Reading a Minibinder's Interface with a Phosphotransferase IIA Component

The target is the phosphotransferase system mannitol/fructose-specific IIA component (Ntr-type) from Spirochaetota, or possibly one domain of it.

Target sequence: MNLLDVLDKDLVKVPLNAIDKLGIIGELVDVVTKAKGYSSQQHDDILNAVLSRESLGSTGIGNGIAIPHAKTDAVDHVSMVVGISRIPVDFSSPDEVKSKIFFLVLAPSKEASAHVELLASIARTCTSQIFRRMLEQSKNRDEVVRLFME

The starting minibinder, 75 residues long: SLAEMYIRFQRALRAGDDERVMRLSADAAREVGLEPDMTRENNFVDKLDEVTRKAVWLMLFINLLQSIGEKRARQ

Folding the sequences together gives this model.
């Protein structure tokens, strides 16, 4: 599964408004909840799953990128939220660089293989420093989508 | 224990012992009934800088440990 298979303009938020890790995760879960019309119970299940996974070891991967994620059956299909922050947020990245580019990834248990493939696809797609810089400078969701489509 | 698995994985990562990293990942994957296809994992991360690659390997290994913990709790 490639990130283009799950890229959805309704799941892109620029800018994120939160100022810390908990706020960033909460804001990203709110985006998917609103776009998918999830219930309050689904929202809480998703949020708890993402926070639980993050507590085992932060998902900052370096270069200003973090990929908060969870396996949860509160969702039917693999989903990806893209968020761009103007404020760098600490996700305990190994290069000690705070994150401004965020991908929330959610997968049901039945799609575990696609989940792994998507996480790797995101990391691979964001290897270019020029691409990361353009993402950070994006003004709206349309610009983000165009960057991935090109 | 899961703590021992984590410590061994971290040591292999810090040592740059990629062969051991792959073997520990494969062993963890087998415990939860996943295929230990290390070639597939290498293809996904082989273009990353070393720091990012190690971060992605650790992130994926922690996902395996979480799955192992869930499976053991059911038994």
């Amino acid at each position: 599964m490639n990130l283009l298979d799950v890229l959805d303009k309704d799941l892109v938020k620029v800018p994120l408004n939160a100022i810390d890790k908990l706020g960033i995760i909460g804001e990203l879960v709110d985006v998917v909840t609103k776009a998918k019309g999830y219930s309050s119970q689904q929202h809480d299940d998703i949020l708890n799953a993402v926070l639980s996974r993050e507590s085992l070891g932060s998902t900052g991967i370096g270069n200003g990128i973090a990929i908060p994620h969870a396996k949860t059956d509160a969702v039917d299909h693999v989903s990806m939220v893209v968020g761009i922050s103007r404020i760098p947020v600490d996700f305990s990245s190994p290069d000690e660089v705070k994150s401004k580019i965020f991908f929330l990834v959610l997968a049901p248990s039945k799609e575990a293989s696609a989940h792994v493939e998507l996480l790797a696809s995101i990391a691979r797609t964001c290897t270019s420093q020029i691409f990361r810089r353009m993402l950070e400078q994006s003004k709206n969701r349309d610009e983000v989508v165009r960057l991935f489509m090109e | 224990s899961l703590a021992e698995m984590y410590i061994r994985f971290q040591r292999a990562l810090r040592a740059g012992d990629d062969e051991r990293v792959m073997r520990l990942s494969a062993d963890a994957a087998r415990e939860v009934g996943l295929e230990p296809d290390m070639t597939r994992e290498n293809n996904f991360v082989d273009k990353l800088d070393e720091v990012t690659r190690k971060a992605v390997w650790l992130m994926l290994f922690i996902n395996l440990l979480q799955s192992i913990g869930e499976k053991r709790a059911r038994q």

One side of the target's site is helical, with hydrophobic V116, L119 and A120 beside charged E117 and R124. The rest includes helical R53 and L56, strand residues H69 and K71, and loops bearing I61, N63 and P94. The binder meets it with helices 3 and 4 and the loop between them.

All structures and outcomes here are computed predictions, not measurements. Each mutant is compared with its parent, the best design so far, and every replacement is in the binder.

Begin with D49H/L60Y. The binder's loop residue D49 hydrogen-bonds to target N63, while L60 in helix 4 rests against target L119. Should this pair go into the affinity-maturation round?

Prediction: no, it seems to undermine binding. H49 only grazes target T127, Y60 shifts to target V116, and binder V56 leaves target I61. The lost hydrogen bond may matter, but either replacement could be responsible.

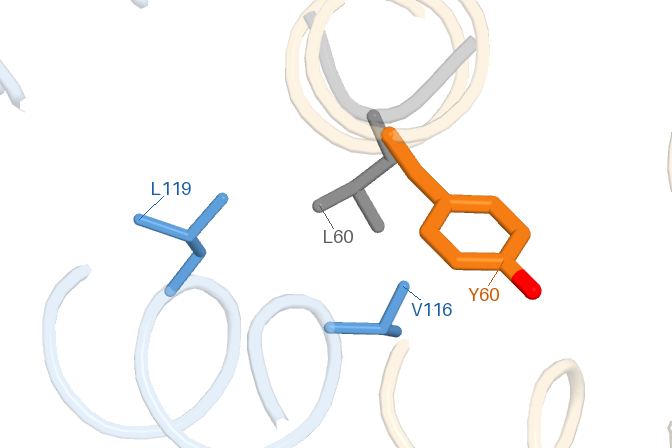
L60Y beside target V116 and L119, with the old side chain gray, the new one orange and target residues blue. The close-ups each come from a single predicted structure, whose polar contacts are dashed; the text follows the consensus of the predictions, so the two can differ.

In helix 3, R40 forms a salt bridge with target E117; in helix 4, the binder's own N63 hydrogen-bonds to target R53 and H69. Does R40S/N63I make a better binder?

Prediction: no, a far worse one. The mutant cannot be placed reliably on the target. Serine is short and uncharged, and isoleucine's side chain cannot hydrogen-bond, so two polar anchors are plausibly lost together.

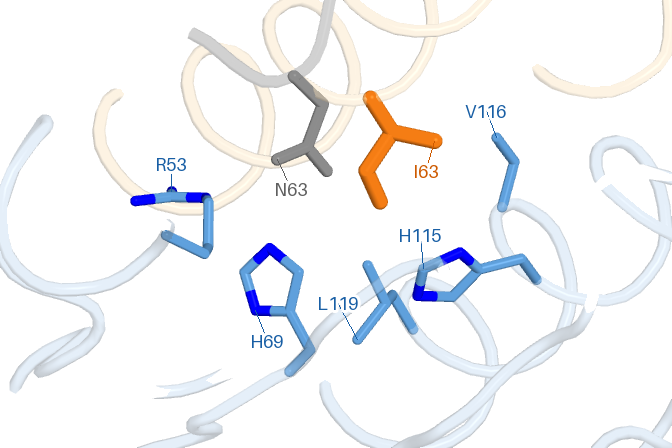
N63I with target R53, H69, H115, V116 and L119.

D37, in helix 3, has no lasting contact with the target. Any binding penalty from D37V?

Prediction: yes, a large one. V37 settles against target V116, a reasonable hydrophobic pairing, so the contacts do not explain the loss.

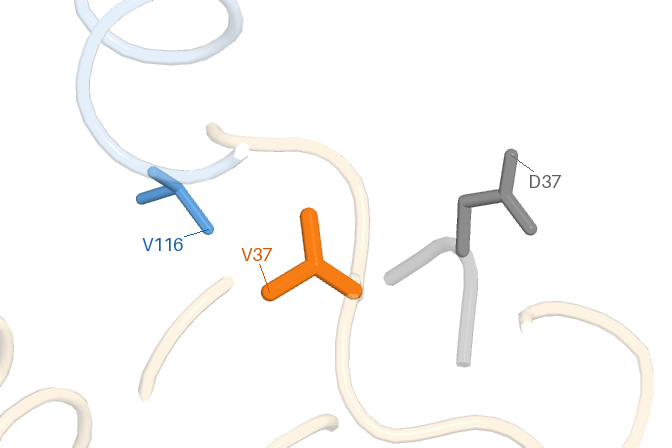
D37V near target V116, with the old binder overlaid on the new pose.

D49N/E70D neutralizes the loop's partner for target N63 and shortens the helix 4 glutamate that pairs with target K71. Is this mutant a stronger binder than the parent?

Prediction: no, much weaker. N49 scarcely reaches target N63, and D70 holds no steady contact. Both replacements look conservative, but polar interactions are sensitive to charge and reach, which may account for the cost.

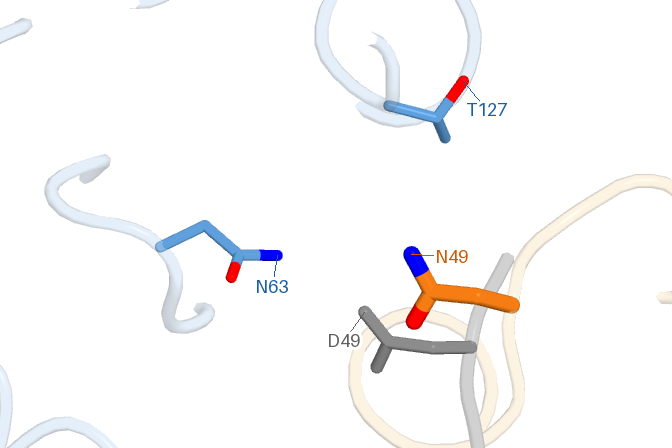
D49N with target N63 and T127.

I62, in helix 4, lies against target R53 and L56. Should I62Y go into affinity maturation?

Prediction: no, it seems to undermine binding severely. No dependable bound arrangement emerges, so we can only infer that tyrosine's ring is too bulky here.

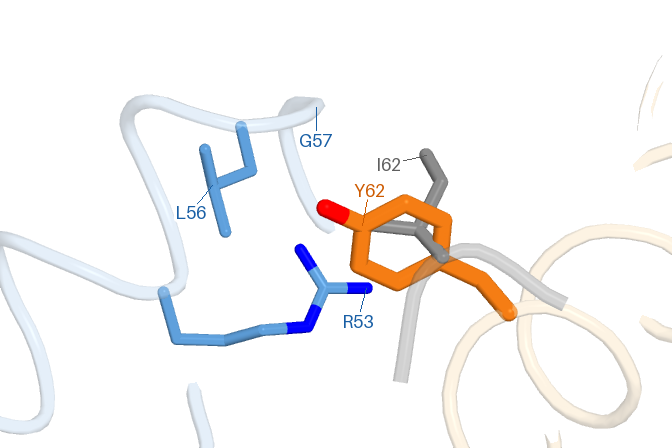
I62Y with target R53, L56 and G57.

F44, in helix 3, touches target A120 and makes a backbone hydrogen bond to target R124. Does F44Y improve the binder?

Prediction: no, it is about the same. Y44 keeps the contact with target A120, though the hydrogen bond goes. The retained ring apparently suffices, and the parent stays unchanged.

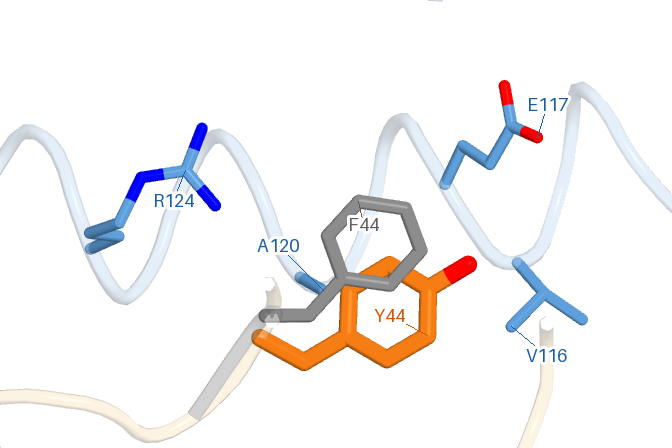
F44Y with target V116, E117, A120 and R124.

S67, in helix 4, just brushes target K71. Any binding penalty from S67D?

Prediction: none, it is a bonus. D67 forms a salt bridge with target K71, while binder E70 loses its own. Among other shifts, binder F44 gains contact with target V116. A carboxylate at 67 probably suits the lysine better than a hydroxyl does. This mutant becomes the parent.

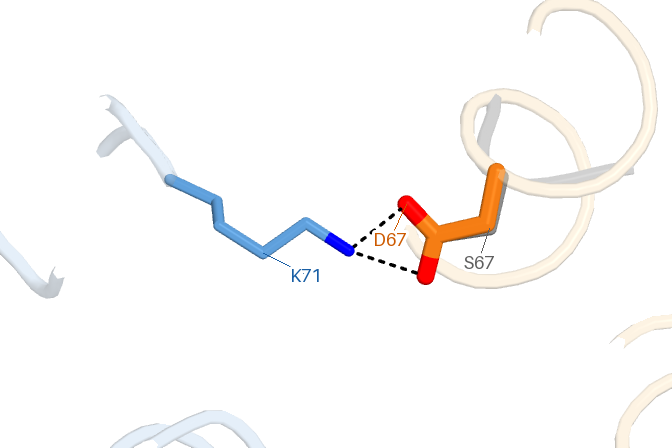
S67D beside target K71.

In this parent, R40 hydrogen-bonds to target S113 as well as pairing with target E117, and D49 still bonds to target N63. Is R40H/D49Q a stronger binder?

Prediction: no, far weaker. Q49 preserves the hydrogen bond, but H40 has no stable partner, and binder F44 loses some packing. Losing arginine's reach and charge is a plausible cause, although the pair does not isolate it.

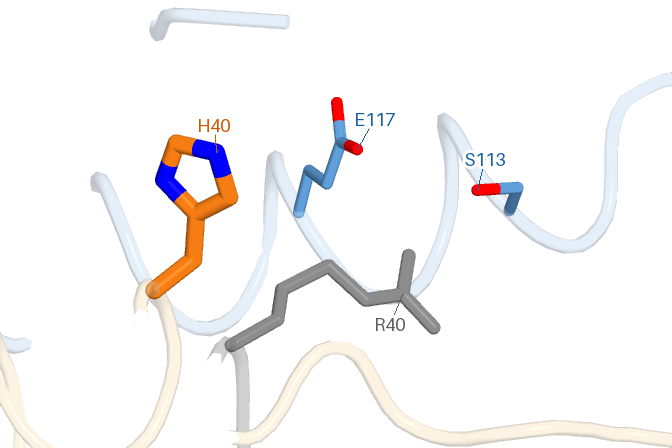
R40H with target S113 and E117.

F44 now spans target V116, E117 and A120, with its backbone bond to target R124. F44W/D49Q enlarges that ring and again alters the partner of target N63. Does it belong in the maturation round?

Prediction: no, it seems to weaken binding greatly. W44 lies on target A120 and R124, and Q49 keeps its bond, but binder R40 loses target S113 and E117. Tryptophan may unsettle helix 3, yet D49Q, shared with the previous mutant, is also suspect.

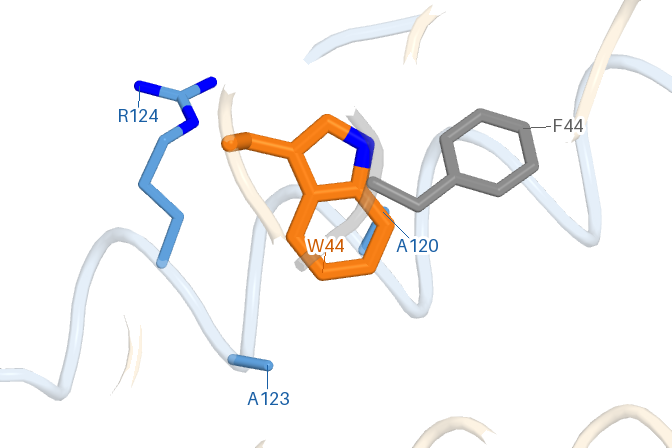
F44W with target A120, A123 and R124, the old binder overlaid on the new pose.

N43, in helix 3, makes a backbone hydrogen bond to target R124. Does N43Y make a better binder?

Prediction: no, it is essentially no different. Y43 finds no regular partner and binder R40 loses its bonds, while binder V45 and V56 gain contact with target R124 and I61, respectively. Gains may offset losses, and the replacement is not kept.

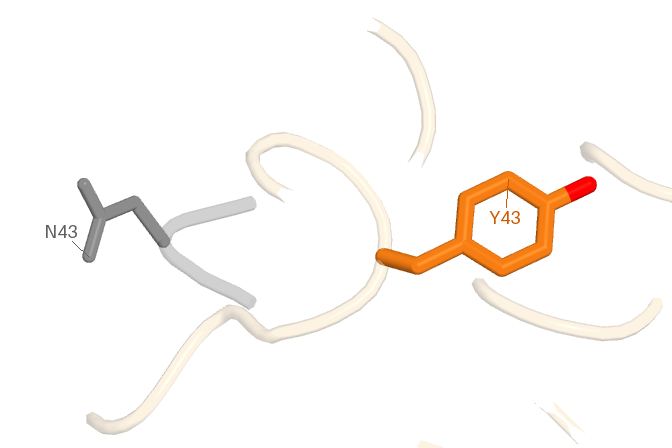
N43Y, with the old binder overlaid on the new pose and no target residue near enough to draw.

R40Y/D67Y puts aromatic rings where the binder forms salt bridges with target E117 and K71. Is there a binding penalty?

Prediction: yes, a heavy one. The binder shifts position and Y40 disengages. Y67 touches target K71, S109, A112 and H115, hydrogen-bonding to the last. This new packing apparently cannot repay the loss of two charge pairs.

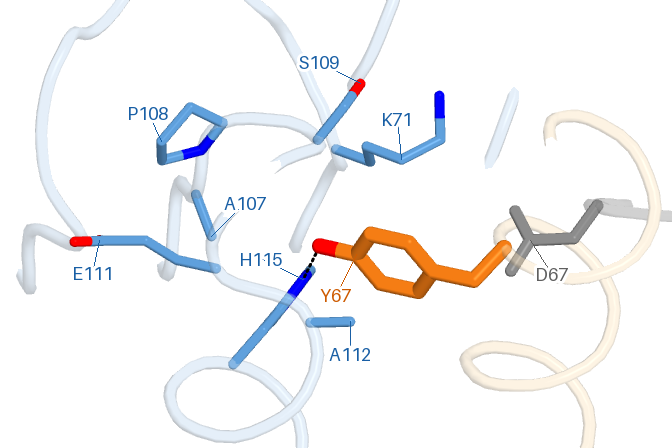
D67Y with target K71, A107, P108, S109, E111, A112 and H115.

F44R/N63D adds a positive charge where F44 covers target V116, E117 and A120, and a negative one where binder N63 bonds to target R53 and H69. Is this mutant stronger than the parent?

Prediction: yes, stronger. R44 still lies on target V116 and A120 and forms a salt bridge with target E117. D63 forms another with target R53 and keeps the bond to target H69. Complementary charge is the likely reason, though neither replacement can claim it alone. Both are carried forward.

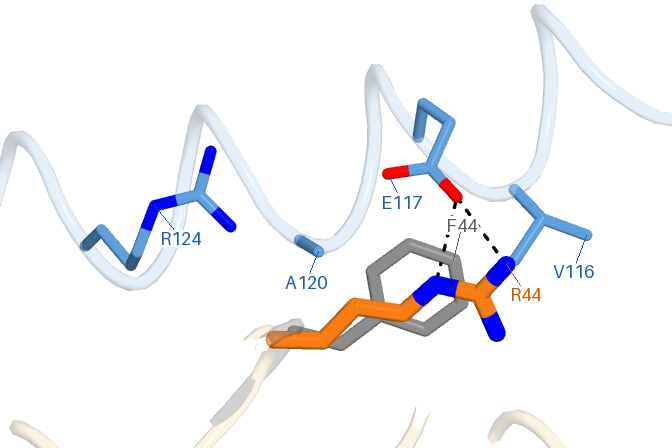
F44R with target V116, E117, A120 and R124.

D37V/D63N revisits D37, still without a steady contact, and restores asparagine where D63 engages target R53 and H69. Should this pair go into affinity maturation?

Prediction: yes, it seems to boost binding. V37 meets target S113, V116 and E117, and binder N63 hydrogen-bonds to both its partners. Binder L34 gains target A112, and binder M38 and E41 gain target V116, while R44 gives up its previous contacts. D37V alone was costly in the starting design, so its effect probably depends on its neighbors, perhaps R44. This mutant is the new parent.

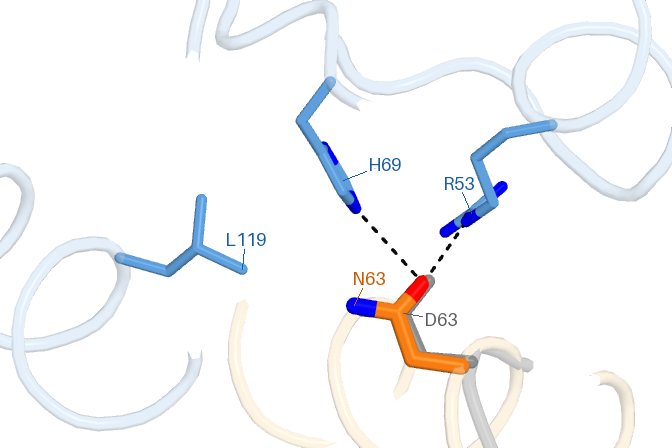
D63N with target R53, H69 and L119.

E41, in helix 3, now lies over target V116, A120 and the like-charged E117, and forms a salt bridge with target R124. V51, in helix 4, touches target P94 and D95. Does E41H/V51H make a better binder?

Prediction: no, a worse one. H41 loses target V116 and trades the salt bridge for a hydrogen bond, while H51 only skims the target loop. Looser packing at either position could explain it.

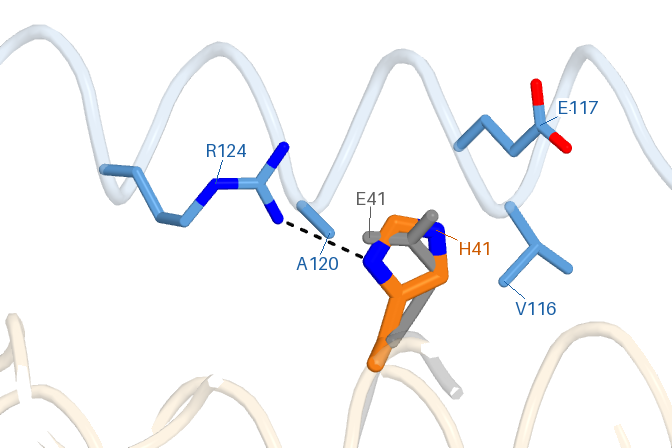
E41H with target V116, E117, A120 and R124.

M59, in helix 4, nestles against target I67 and H69 and makes a backbone hydrogen bond to target R53. Any binding penalty from M59Y?

Prediction: yes, a large one. Y59 keeps those contacts, adds target T59 and L119, and hydrogen-bonds to target H69 and the backbone of target I67. The added contacts do not explain the result; perhaps a rigid ring strains a space that flexible methionine fits.

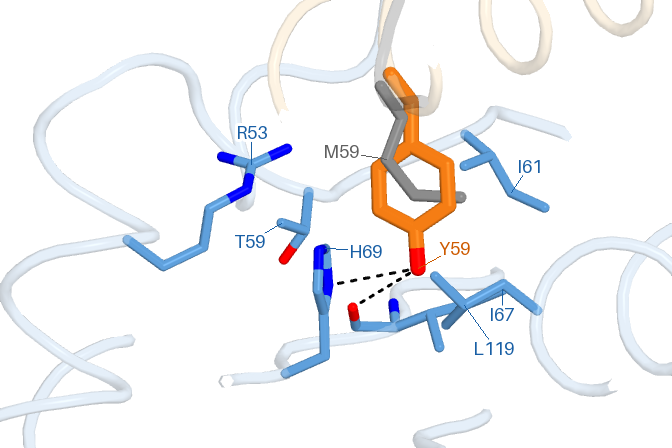
M59Y with target R53, T59, I61, I67, H69 and L119.

L34, in helix 3, touches target A112, and D67 pairs with target K71. Is L34I/D67E a stronger binder than the parent?

Prediction: no, much weaker. I34 loses contact, while E67 keeps the salt bridge and leans on the lysine. Either the altered branching at 34 or the extra length at 67 may spoil the fit.

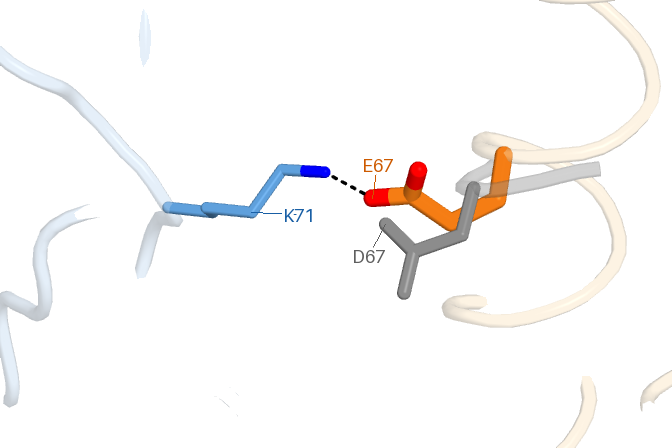
D67E beside target K71.

V37 sits on target S113, V116 and E117, and T52, in helix 4, hydrogen-bonds to target N63. Should V37K/T52Q join the maturation round?

Prediction: no, it seems to undermine binding sharply. Q52 keeps the bond and also touches target G62, but K37 disengages and binder L34, R40 and E41 each lose a contact. That suggests a loosened helix 3, without clearing T52Q.

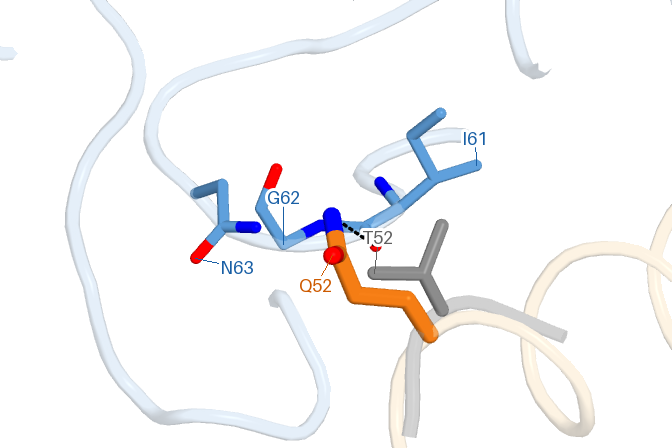
T52Q with target I61, G62 and N63.

E41P/I62V replaces the glutamate paired with target R124 and trims the side chain resting on target R53 and L56. Does it improve the binder?

Prediction: no, it makes a worse one. V62 keeps both partners, whereas P41 keeps none. Proline removes the salt bridge and may distort the helix, though the smaller valine could also contribute.

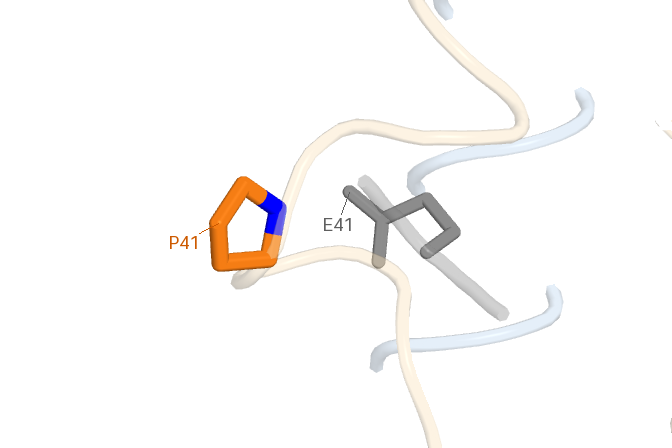
E41P, with the old binder overlaid on the new pose and no target residue near enough to draw.

E41Q/L60F neutralizes the glutamate near target E117 and R124 and enlarges the leucine on target L119. Any binding penalty?

Prediction: none, and no bonus either. Q41 retains its packing and hydrogen-bonds to target R124, and F60 spreads over target V116, L119 and A120. Relieved repulsion and broader packing may balance the lost salt bridge. The parent stays.

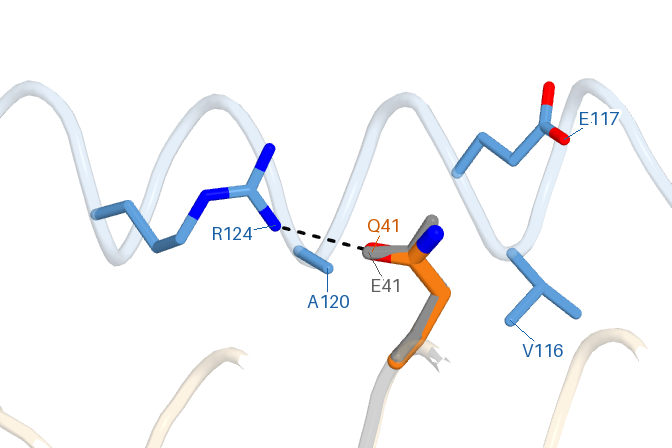
E41Q with target V116, E117, A120 and R124.

The best design overall is therefore D37V/F44R/S67D, predicted to bind far better than the start, with a confidently modelled interface.

Final sequence: SLAEMYIRFQRALRAGDDERVMRLSADAAREVGLEPVMTRENNRVDKLDEVTRKAVWLMLFINLLQDIGEKRARQ

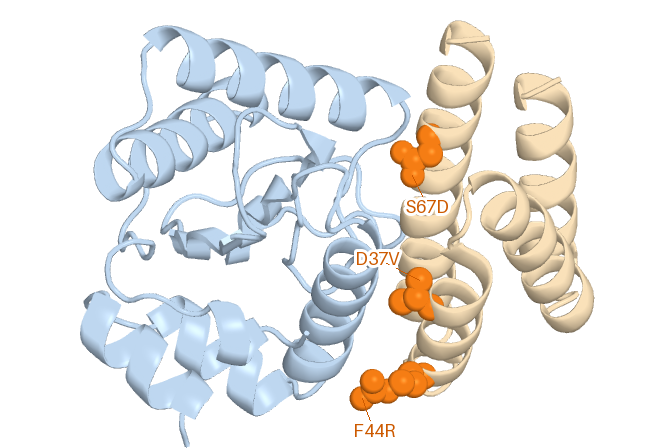
The whole final complex, target pale blue and binder pale orange, with side chains that differ from the start as orange spheres.

What, then, does this target want? Along binder helix 4, the predictions favor flexible methionine at 59 against target I67 and H69, and isoleucine at 62 against target R53 and L56. They favor asparagine or aspartate at 63 for target R53 and H69, and aspartate at 67 for target K71. Binder D49, V51 and T52 hold the target's loops and are best retained, although they are only ever replaced alongside something else.

Along helix 3, the predictions favor arginine at 40 for target E117, glutamate or glutamine at 41 for target R124, and hydrophobic L34 and V37 over the stretch from target A112 to V116. The valine is favored only in the background carrying R44 and D67.

They argue against tyrosine at 59 or 62 and, less certainly because the replacements come in pairs, against removing R40 or placing lysine at 37, proline at 41 or tryptophan at 44. On this surface, matched charge and side chains of fitting size are predicted to count for more than extra contacts.